The target was a killer toxin Kp4 domain-containing protein from Leotiomycetes.

Target sequence: MQFPLFAAAVAIFATGAVARNCKEDIYYCGYNLLSVGNYANQIQDAMAAVGRGGQDSSDVVFLCLGGSNGDIKFDEQCSGDCVDAGTDKSDHC

Starting binder sequence: NREEVKNFLDILKQIEKNFGDSIYGEAGFKNWWKYVKHKNPDLFKELAKEAAKEMGISEAKAKKGPKSLEEFKKMRKIVKDELKKLLQ

Backbone model:
């Protein structure tokens, strides 16, 4: 935890367990979200929200909703490998 | 490189901290395994080879990831220990 005198801005930049937030409105493969930061908790929450708790999320496409916590939402289960489209581009099936 | 290996290990340890030996931990490990495969295929092959050797299974089976909670726990430990060795 950093010091409070920087903290007036920190409430906007709250950094939980993740190193960075995903980029708003970009789609991400589940495995690729791990490169952004430690998204394991957010991935599990997003999967559970659609009744898929505990399922393999590596080839699921998630939409980044933005926000200070790096909010994501389940979008699509790929039938095959999810494709990493590169930095700042949406991943896809 | 050492920075990438450290990042792989740090993410794996965070998944373990958050979910332990549960089915959520297994799901997170499988996700992480595909992430490693994607980012560093050569390291992935080496880790799969070591896991296969220690678990008494084929490399092809190790590459596909664990098929049970017991395999998950064994594989996670083997892979974690191997990553730690690479950082020495």
């Amino acid at each position: 935890m950093q010091f409070p005198l920087f903290a007036a801005a920190v409430a906007i930049f709250a950094t939980g367990a993740v190193a960075r937030n995903c980029k708003e409105d970009i789609y991400y493969c589940g495995y690729n979200l791990l490169s952004v930061g430690n998204y394991a908790n957010q991935i599990q929450d997003a999967m559970a929200a659609v009744g898929r708790g505990g399922q393999d999320s590596s080839d699921v496409v998630f939409l980044c909703l933005g926000g200070s916590n790096g909010d994501i939402k389940f979008d699509e289960q790929c039938s095959g490998d999810c494709v990493d489209a590169g930095t700042d581009k949406s991943d896809h099936c | 490189n050492r920075e990438e290996v450290k990042n792989f290990l740090d993410i794996l340890k965070q998944i373990e901290k958050n979910f332990g030996d549960s089915i959520y931990g297994e799901a997170g490990f499988k996700n992480w395994w595909k992430y490693v495969k994607h980012k560093n295929p050569d390291l992935f092959k080496e880790l799969a080879k070591e896991a296969a050797k220690e678990m008494g299974i084929s490399e092809a089976k190790a590459k596909k990831g664990p098929k049970s909670l017991e395999e998950f726990k064994k594989m996670r430990k083997i892979v974690k220990d191997e990553l730690k060795k690479l950082l020495q």

All structures and binding outcomes here were predicted by computer rather than measured.

## Variant 1: Y24→H

The binder's Y24, in helix 2, lay against the target's Q44, G53 and G54 and hydrogen-bonded to Q44 through its backbone. Edited by Y24→H, the binder was predicted to bind far less strongly than its parent, the best design so far, which at this point was the starting sequence.

No reliable bound structure emerged. Glycines leave the target's backbone exposed, and the starting interface may have depended on a broad ring to cover it. The replacement was dropped.

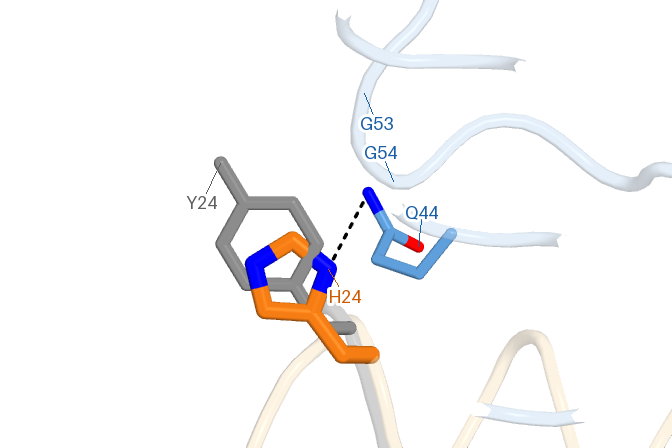
Y24→H beside the target's Q44, G53 and G54, with the old side chain in gray, the new one in orange and target residues in blue. Each close-up shows one of several predicted models, with close polar atoms joined by dashes; the text follows the consensus of the predictions, so the two can differ.

## Variant 2: N18→D

In helix 1, the binder's N18 rested on the target's N41 and hydrogen-bonded to it. After N18→D, the complex was expected to form about as readily as the parent's.

Aspartate kept both interactions. It has nearly the shape of asparagine and can still accept a hydrogen bond, which probably explained the tie. The parent was retained.

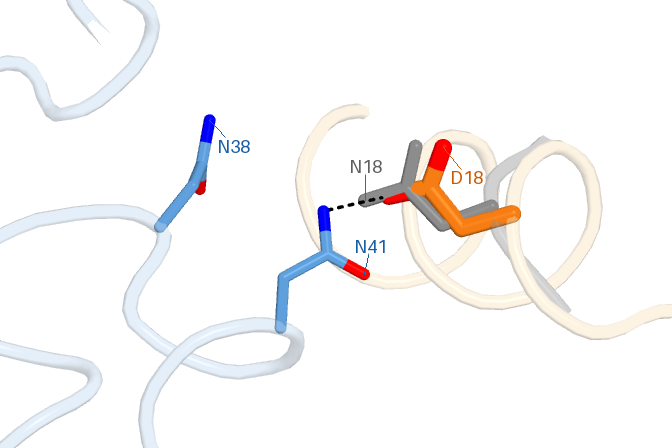
N18→D with the target's N38 and N41.

## Variant 3: N31→D

The binder's N31, in helix 2, hydrogen-bonded to the target's S57 and the backbone of its G30 and Y31, while touching its L34 and S58. Against the parent, predicted binding with N31→D was weaker.

Aspartate traded the bond to the target's G30 for one to the S58 backbone and kept the other contacts. The likely cost was a negative charge placed against the target's nonpolar L34, near a loop already carrying D56 and D59. Asparagine stayed.

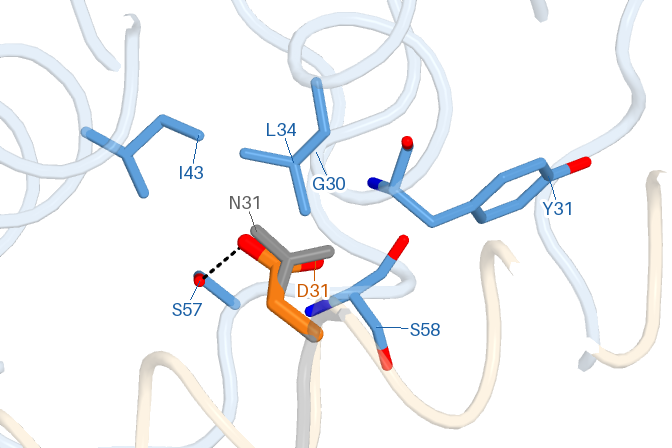
N31→D among the target's G30, Y31, L34, I43, S57 and S58.

## Variant 4: F19→E/N31→S/Y35→H

The binder's F19, in helix 1, covered the target's A40, N41 and Q44. Its N31 bonded to the target's G30, Y31 and S57, and its Y35, in helix 2, leaned on the target's Y31, L34 and S35. Put simply, F19→E/N31→S/Y35→H made the modelled binder stick far less tightly.

The complex could not be modelled with confidence. Exchanging two large aromatic rings for more polar groups plausibly removed much of the nonpolar contact, though no single replacement could be blamed. None was kept.

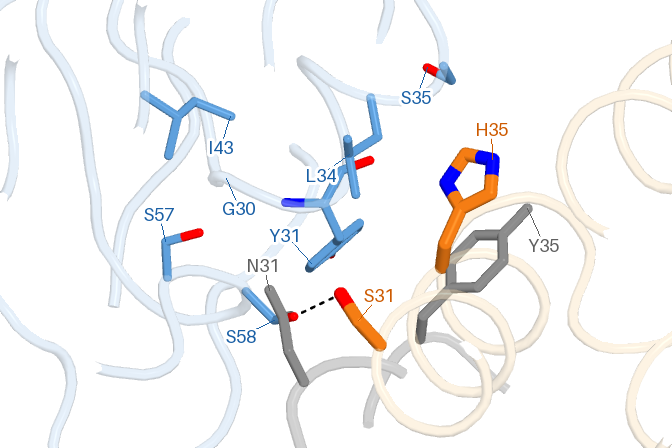
N31→S and Y35→H near the target's G30, Y31, L34, S35, S57 and S58.

## Variant 5: Y24→L

This variant returned to the binder's Y24, the ring over the target's Q44, G53 and G54. What Y24→L did to predicted binding, relative to the parent, was reduce it.

Again there was no dependable bound structure. Leucine is nonpolar but not flat, and may have covered the glycine loop less well than the starting interface required. The parent was unchanged.

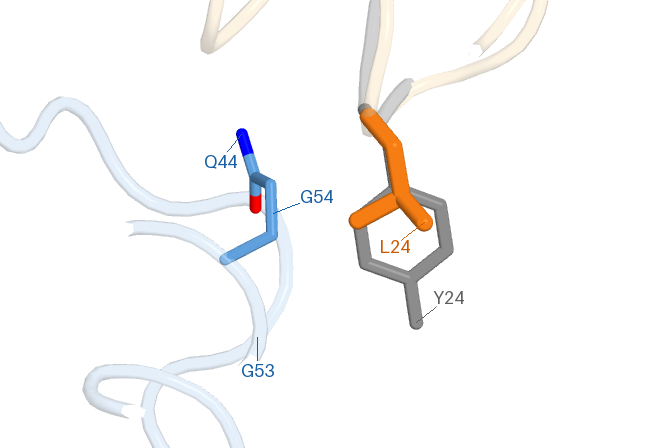
Y24→L with the target's Q44, G53 and G54.

## Variant 6: Y24→H/N31→L/W32→S

All three positions lay in the binder's helix 2. Y24 covered the target's Q44, G53 and G54, N31 bonded to its G30, Y31 and S57, and W32 only grazed its L34. With Y24→H/N31→L/W32→S, the binder was computed to hold the target more tightly, and it became the new parent.

The binder's L31 gave up the hydrogen bonds and nestled against the target's G30, Y31, L34 and I43. H24 bonded to the target's Q44 and touched G53, while S32 remained peripheral. The binder's K30 gained a backbone hydrogen bond to the target's S58, and its K34 stopped packing against the target's D59.

Burying leucine in a largely nonpolar patch was a plausible source of the gain, but its share could not be separated from the others. Y24→H had been very damaging alone, so its effect evidently depended on the accompanying replacements.

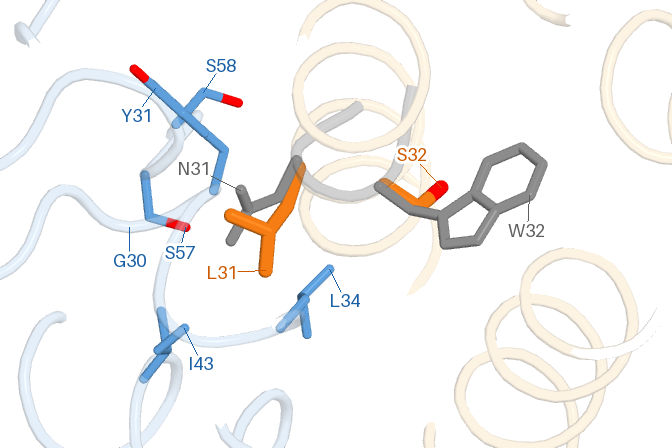
N31→L and W32→S near the target's G30, Y31, L34, I43, S57 and S58.

## Variant 7: I15→M/F19→H/L31→D

The binder's I15, in helix 1, touched the target's A40. Its F19 covered the target's A40, N41 and Q44, and its L31 sat against the target's G30, Y31, L34 and I43. Edited by I15→M/F19→H/L31→D, the binder was predicted to bind far less strongly.

No trustworthy complex was obtained. Aspartate at 31 had already been unfavorable, and histidine made position 19 more polar, so both nonpolar contacts may have suffered. The individual effects were unresolved, and the set was discarded.

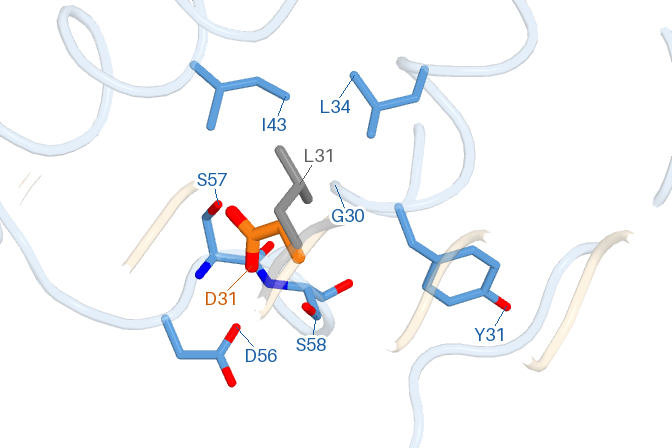
L31→D laid onto the parent's pose, with the target's G30, Y31, L34, I43 and D56 to S58.

## Variant 8: Y35→I

In the parent, the binder's Y35 rested on the target's L34 and S35. Following Y35→I, the complex was expected to form far less readily.

The model found no convincing placement for the binder. Isoleucine branches close to the backbone, lacks the ring's reach and suits a helix only moderately, so nonpolar character alone was apparently insufficient here. Tyrosine was kept.

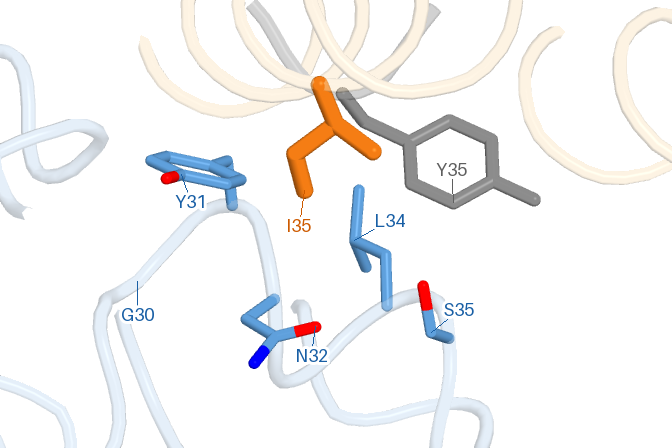
Y35→I laid onto the parent's pose, with the target's G30, Y31, N32, L34 and S35.

## Variant 9: I11→T/N18→G/A27→K

In helix 1, the binder's I11 brushed the target's L34 and its N18 bonded to the target's N41. In helix 2, its A27 sat against the target's G54. Compared with the parent, I11→T/N18→G/A27→K was far weaker in predicted binding.

The binding geometry was left uncertain. Lysine may have been too long for the space at 27, glycine could have loosened helix 1, and threonine offered less nonpolar surface. Any of these could have contributed, and none was carried forward.

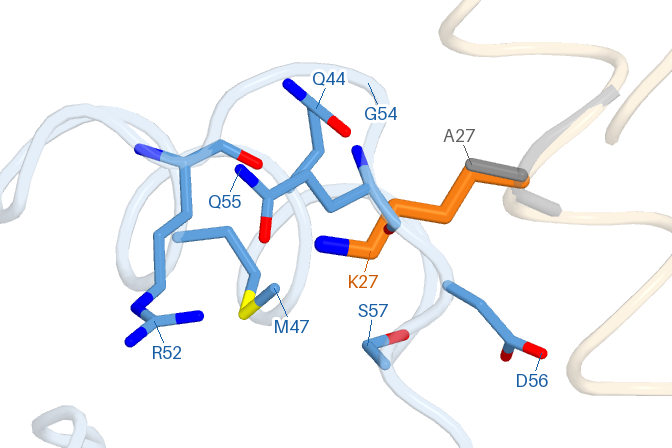
A27→K laid onto the parent's pose, with the target's Q44, M47, R52 and G54 to S57.

## Variant 10: I23→P

The binder's I23, in helix 2, lay against the target's G54. In short, I23→P made the binder stick less tightly in the model.

Proline hardly reached the target's G54, although the binder's H24 now touched it. The shorter side chain, perhaps together with proline's constraint on the backbone, probably loosened the fit over this loop. Isoleucine remained.

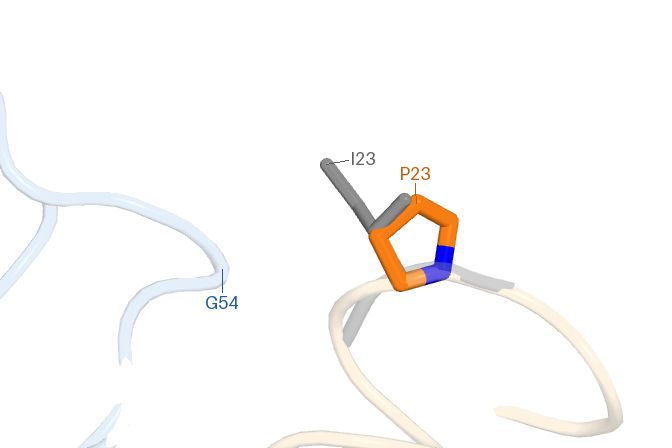
I23→P beside the target's G54.

## Variant 11: F19→K/A27→V/K30→I

The binder's F19 covered the target's A40, N41 and Q44, and its A27 met the target's G54. Its K30, in helix 2, lay along the target's D56 and made a backbone hydrogen bond to S58. The effect of F19→K/A27→V/K30→I on predicted binding was a large reduction.

No credible bound arrangement was found. The variant lost an aromatic ring, added bulk at a close approach and removed a positive charge beside an acidic loop. These possible causes could not be told apart, and the parent stood.

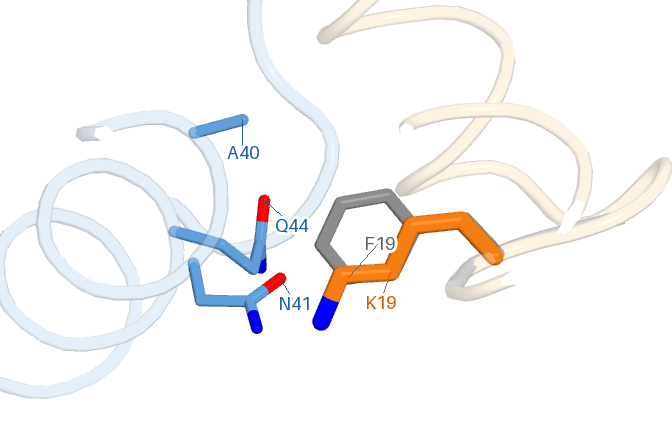
F19→K laid onto the parent's pose, with the target's A40, N41 and Q44.

## Variant 12: Y35→L

The binder's Y35, over the target's L34 and S35, was replaced again. As for Y35→L, the binder was computed to hold the target more loosely than the parent did.

Leucine touched the target's Y31 and L34 but not S35. The binder's L31 gained contact with the target's S58, and its K39 formed a salt bridge with the target's D84. Meanwhile, the binder's I15 left the target's A40, N18 lost its bond to the target's N41, and H24 left the target's G53.

These scattered changes suggested that the binder had shifted, and that tyrosine helped seat the whole interface. Leucine did less harm than isoleucine but was also dropped.

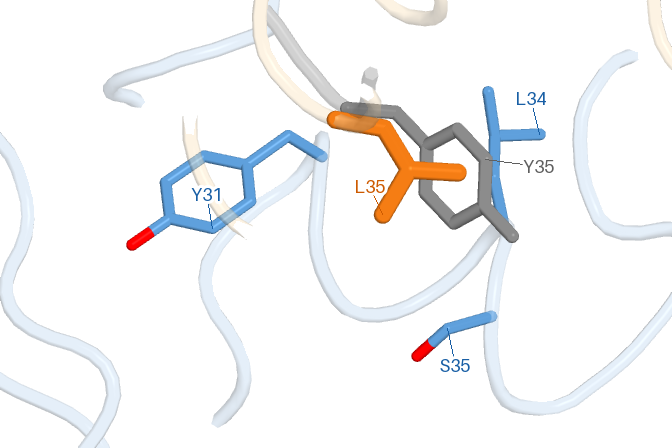
Y35→L with the target's Y31, L34 and S35.

## Variant 13: A27→Q

The methyl group of the binder's A27 sat against the target's G54. Edited by A27→Q alone, the binder was predicted to bind far less strongly.

The variant gave no reliable complex. Helix 2 probably passed too close to the target's loop to admit a longer side chain, which also fitted the losses in the combinations containing lysine or valine here. Alanine was retained.

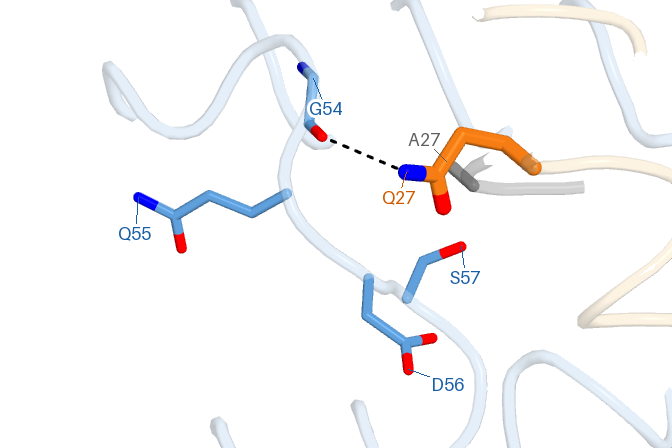
A27→Q beside the target's G54, Q55, D56 and S57.

## Variant 14: L31→Q

The binder's L31 occupied the patch formed by the target's G30, Y31, L34 and I43. After L31→Q, the complex was expected to form far less readily.

No bound structure could be trusted. Glutamine likely brought a polar amide into nonpolar surroundings without reproducing the bonds of the shorter, original asparagine. This single replacement supported leucine's importance in the parent, and leucine stayed.

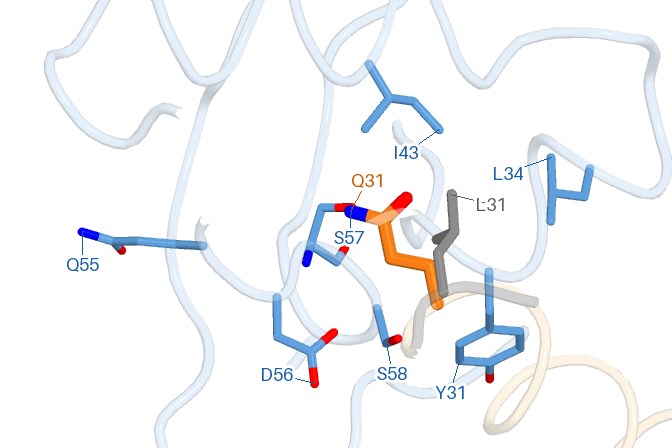
L31→Q laid onto the parent's pose, with the target's Y31, L34, I43 and Q55 to S58.

## Variant 15: N18→D

The binder's N18 still touched and hydrogen-bonded to the target's N41, now in a parent carrying H24, L31 and S32. Against this parent, predicted binding with N18→D was stronger, and the replacement was carried forward.

Aspartate kept the hydrogen bond but no longer packed against the target's N41. A charged acceptor may have made a better bond, yet the contacts did not explain why a replacement that was neutral in the starting design helped here.

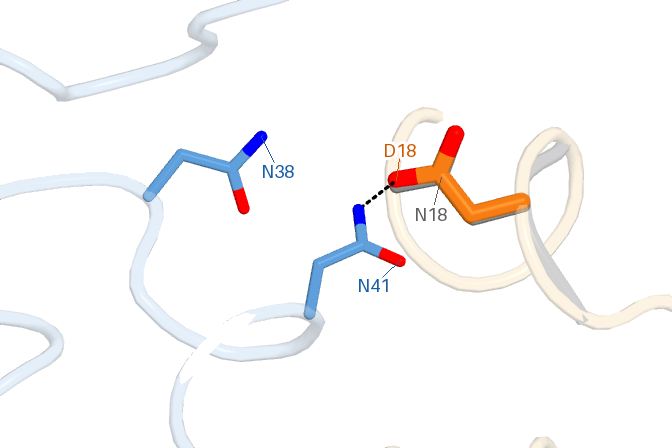
N18→D beside the target's N38 and N41.

## Variant 16: N7→R

The binder's N7, in helix 1, made only glancing contact with the target's A17. Put simply, N7→R made the modelled binder stick more tightly, and this variant became the parent.

Arginine hydrogen-bonded to the target's N38 and to the backbone of its L34 and G37. Its length and multiple donor groups probably let it reach backbone carbonyls at the end of a target helix, turning a nearly idle position into an anchor.

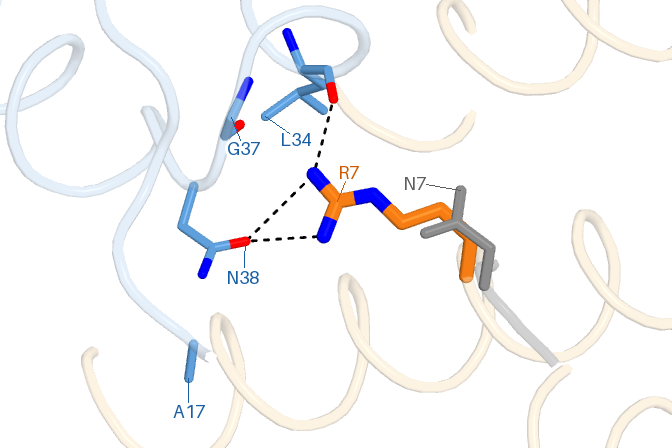
N7→R with the target's A17, L34, G37 and N38.

## Variant 17: H24→S

The binder's H24 hydrogen-bonded to the target's Q44 and lay against Q44 and G53. What H24→S did to predicted binding was essentially nothing.

Serine kept the hydrogen bond and lost the packing. With the interface strengthened elsewhere, a ring at 24 seemed dispensable, in contrast to the sensitivity of this position in the starting design. With no gain, the parent kept histidine.

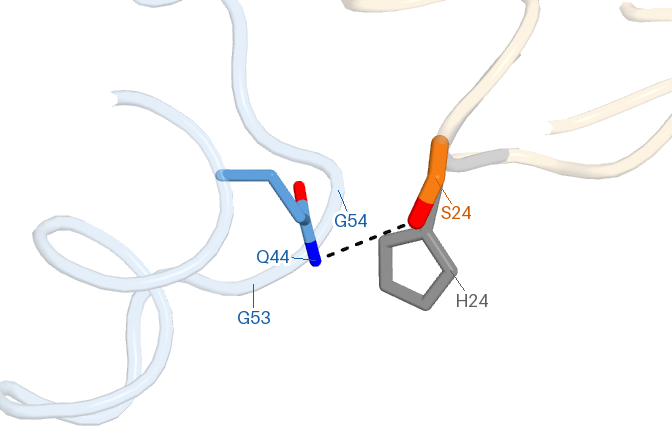
H24→S with the target's Q44, G53 and G54.

## Variant 18: R7→K/D18→N/F19→I

In helix 1, the binder's R7 bonded to the target's L34, G37 and N38, its D18 bonded to the target's N41, and its F19 covered the target's A40, N41 and Q44. With R7→K/D18→N/F19→I, the binder was computed to hold the target more loosely.

Lysine merely skimmed the target's L34 and S35, asparagine scarcely met N41, and isoleucine reached A40 and N41 but not Q44. Each seemingly conservative replacement shed contacts, so the loss may have been shared. None was adopted.

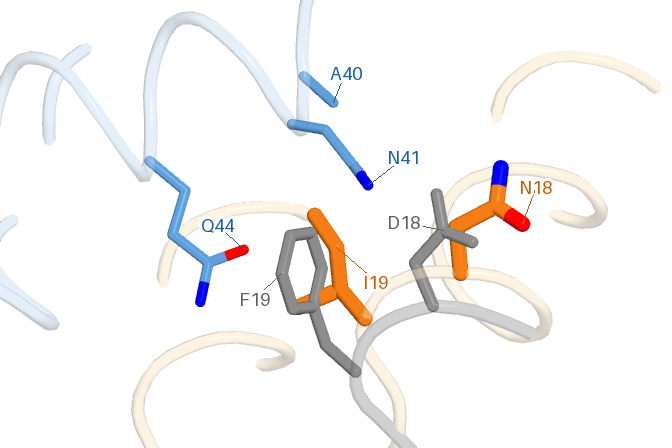
F19→I and D18→N with the target's A40, N41 and Q44.

## The final design

The best design was variant 16, carrying N7→R/N18→D/Y24→H/N31→L/W32→S. Its predicted binding was far stronger than that of the starting binder, and its interface was modelled with confidence.

Final binder sequence: NREEVKRFLDILKQIEKDFGDSIHGEAGFKLSWKYVKHKNPDLFKELAKEAAKEMGISEAKAKKGPKSLEEFKKMRKIVKDELKKLLQ

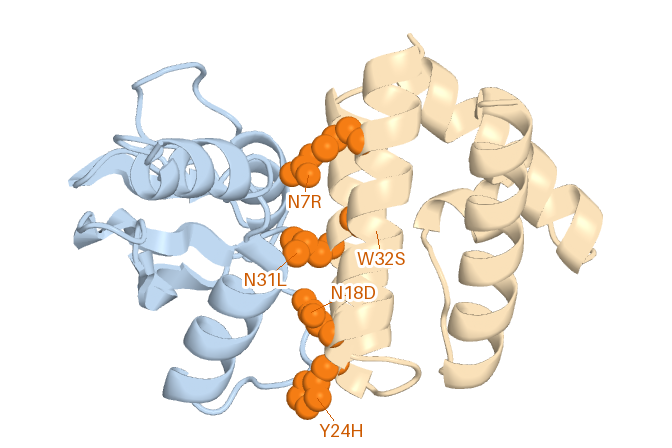
The final complex, with the target in pale blue, the binder in pale orange and the side chains that differ from the start as orange spheres.

## What the predictions favored

On the binder's helix 2, the predictions favored leucine at 31 against the target's G30, Y31, L34 and I43, and tyrosine at 35 over the target's L34 and S35. Near the target's G54, they favored a small alanine at 27 and isoleucine at 23. Position 24 depended on context, and in the final background either histidine or serine served, each bonding to the target's Q44.

On helix 1, they favored arginine at 7 for the target's backbone and N38, and aspartate at 18 for the target's N41. Phenylalanine at 19 also appeared worth keeping, although it was only ever replaced in combinations. The binder's K34 paired with the target's D59 and D81, and its H38 bonded to the target's D84, but neither was varied.

The predictions argued against aspartate or glutamine at 31, added bulk at 27, proline at 23, and leucine or isoleucine in place of the ring at 35. Overall, they favored a closely fitted nonpolar center with hydrogen bonds and complementary charges around its edge.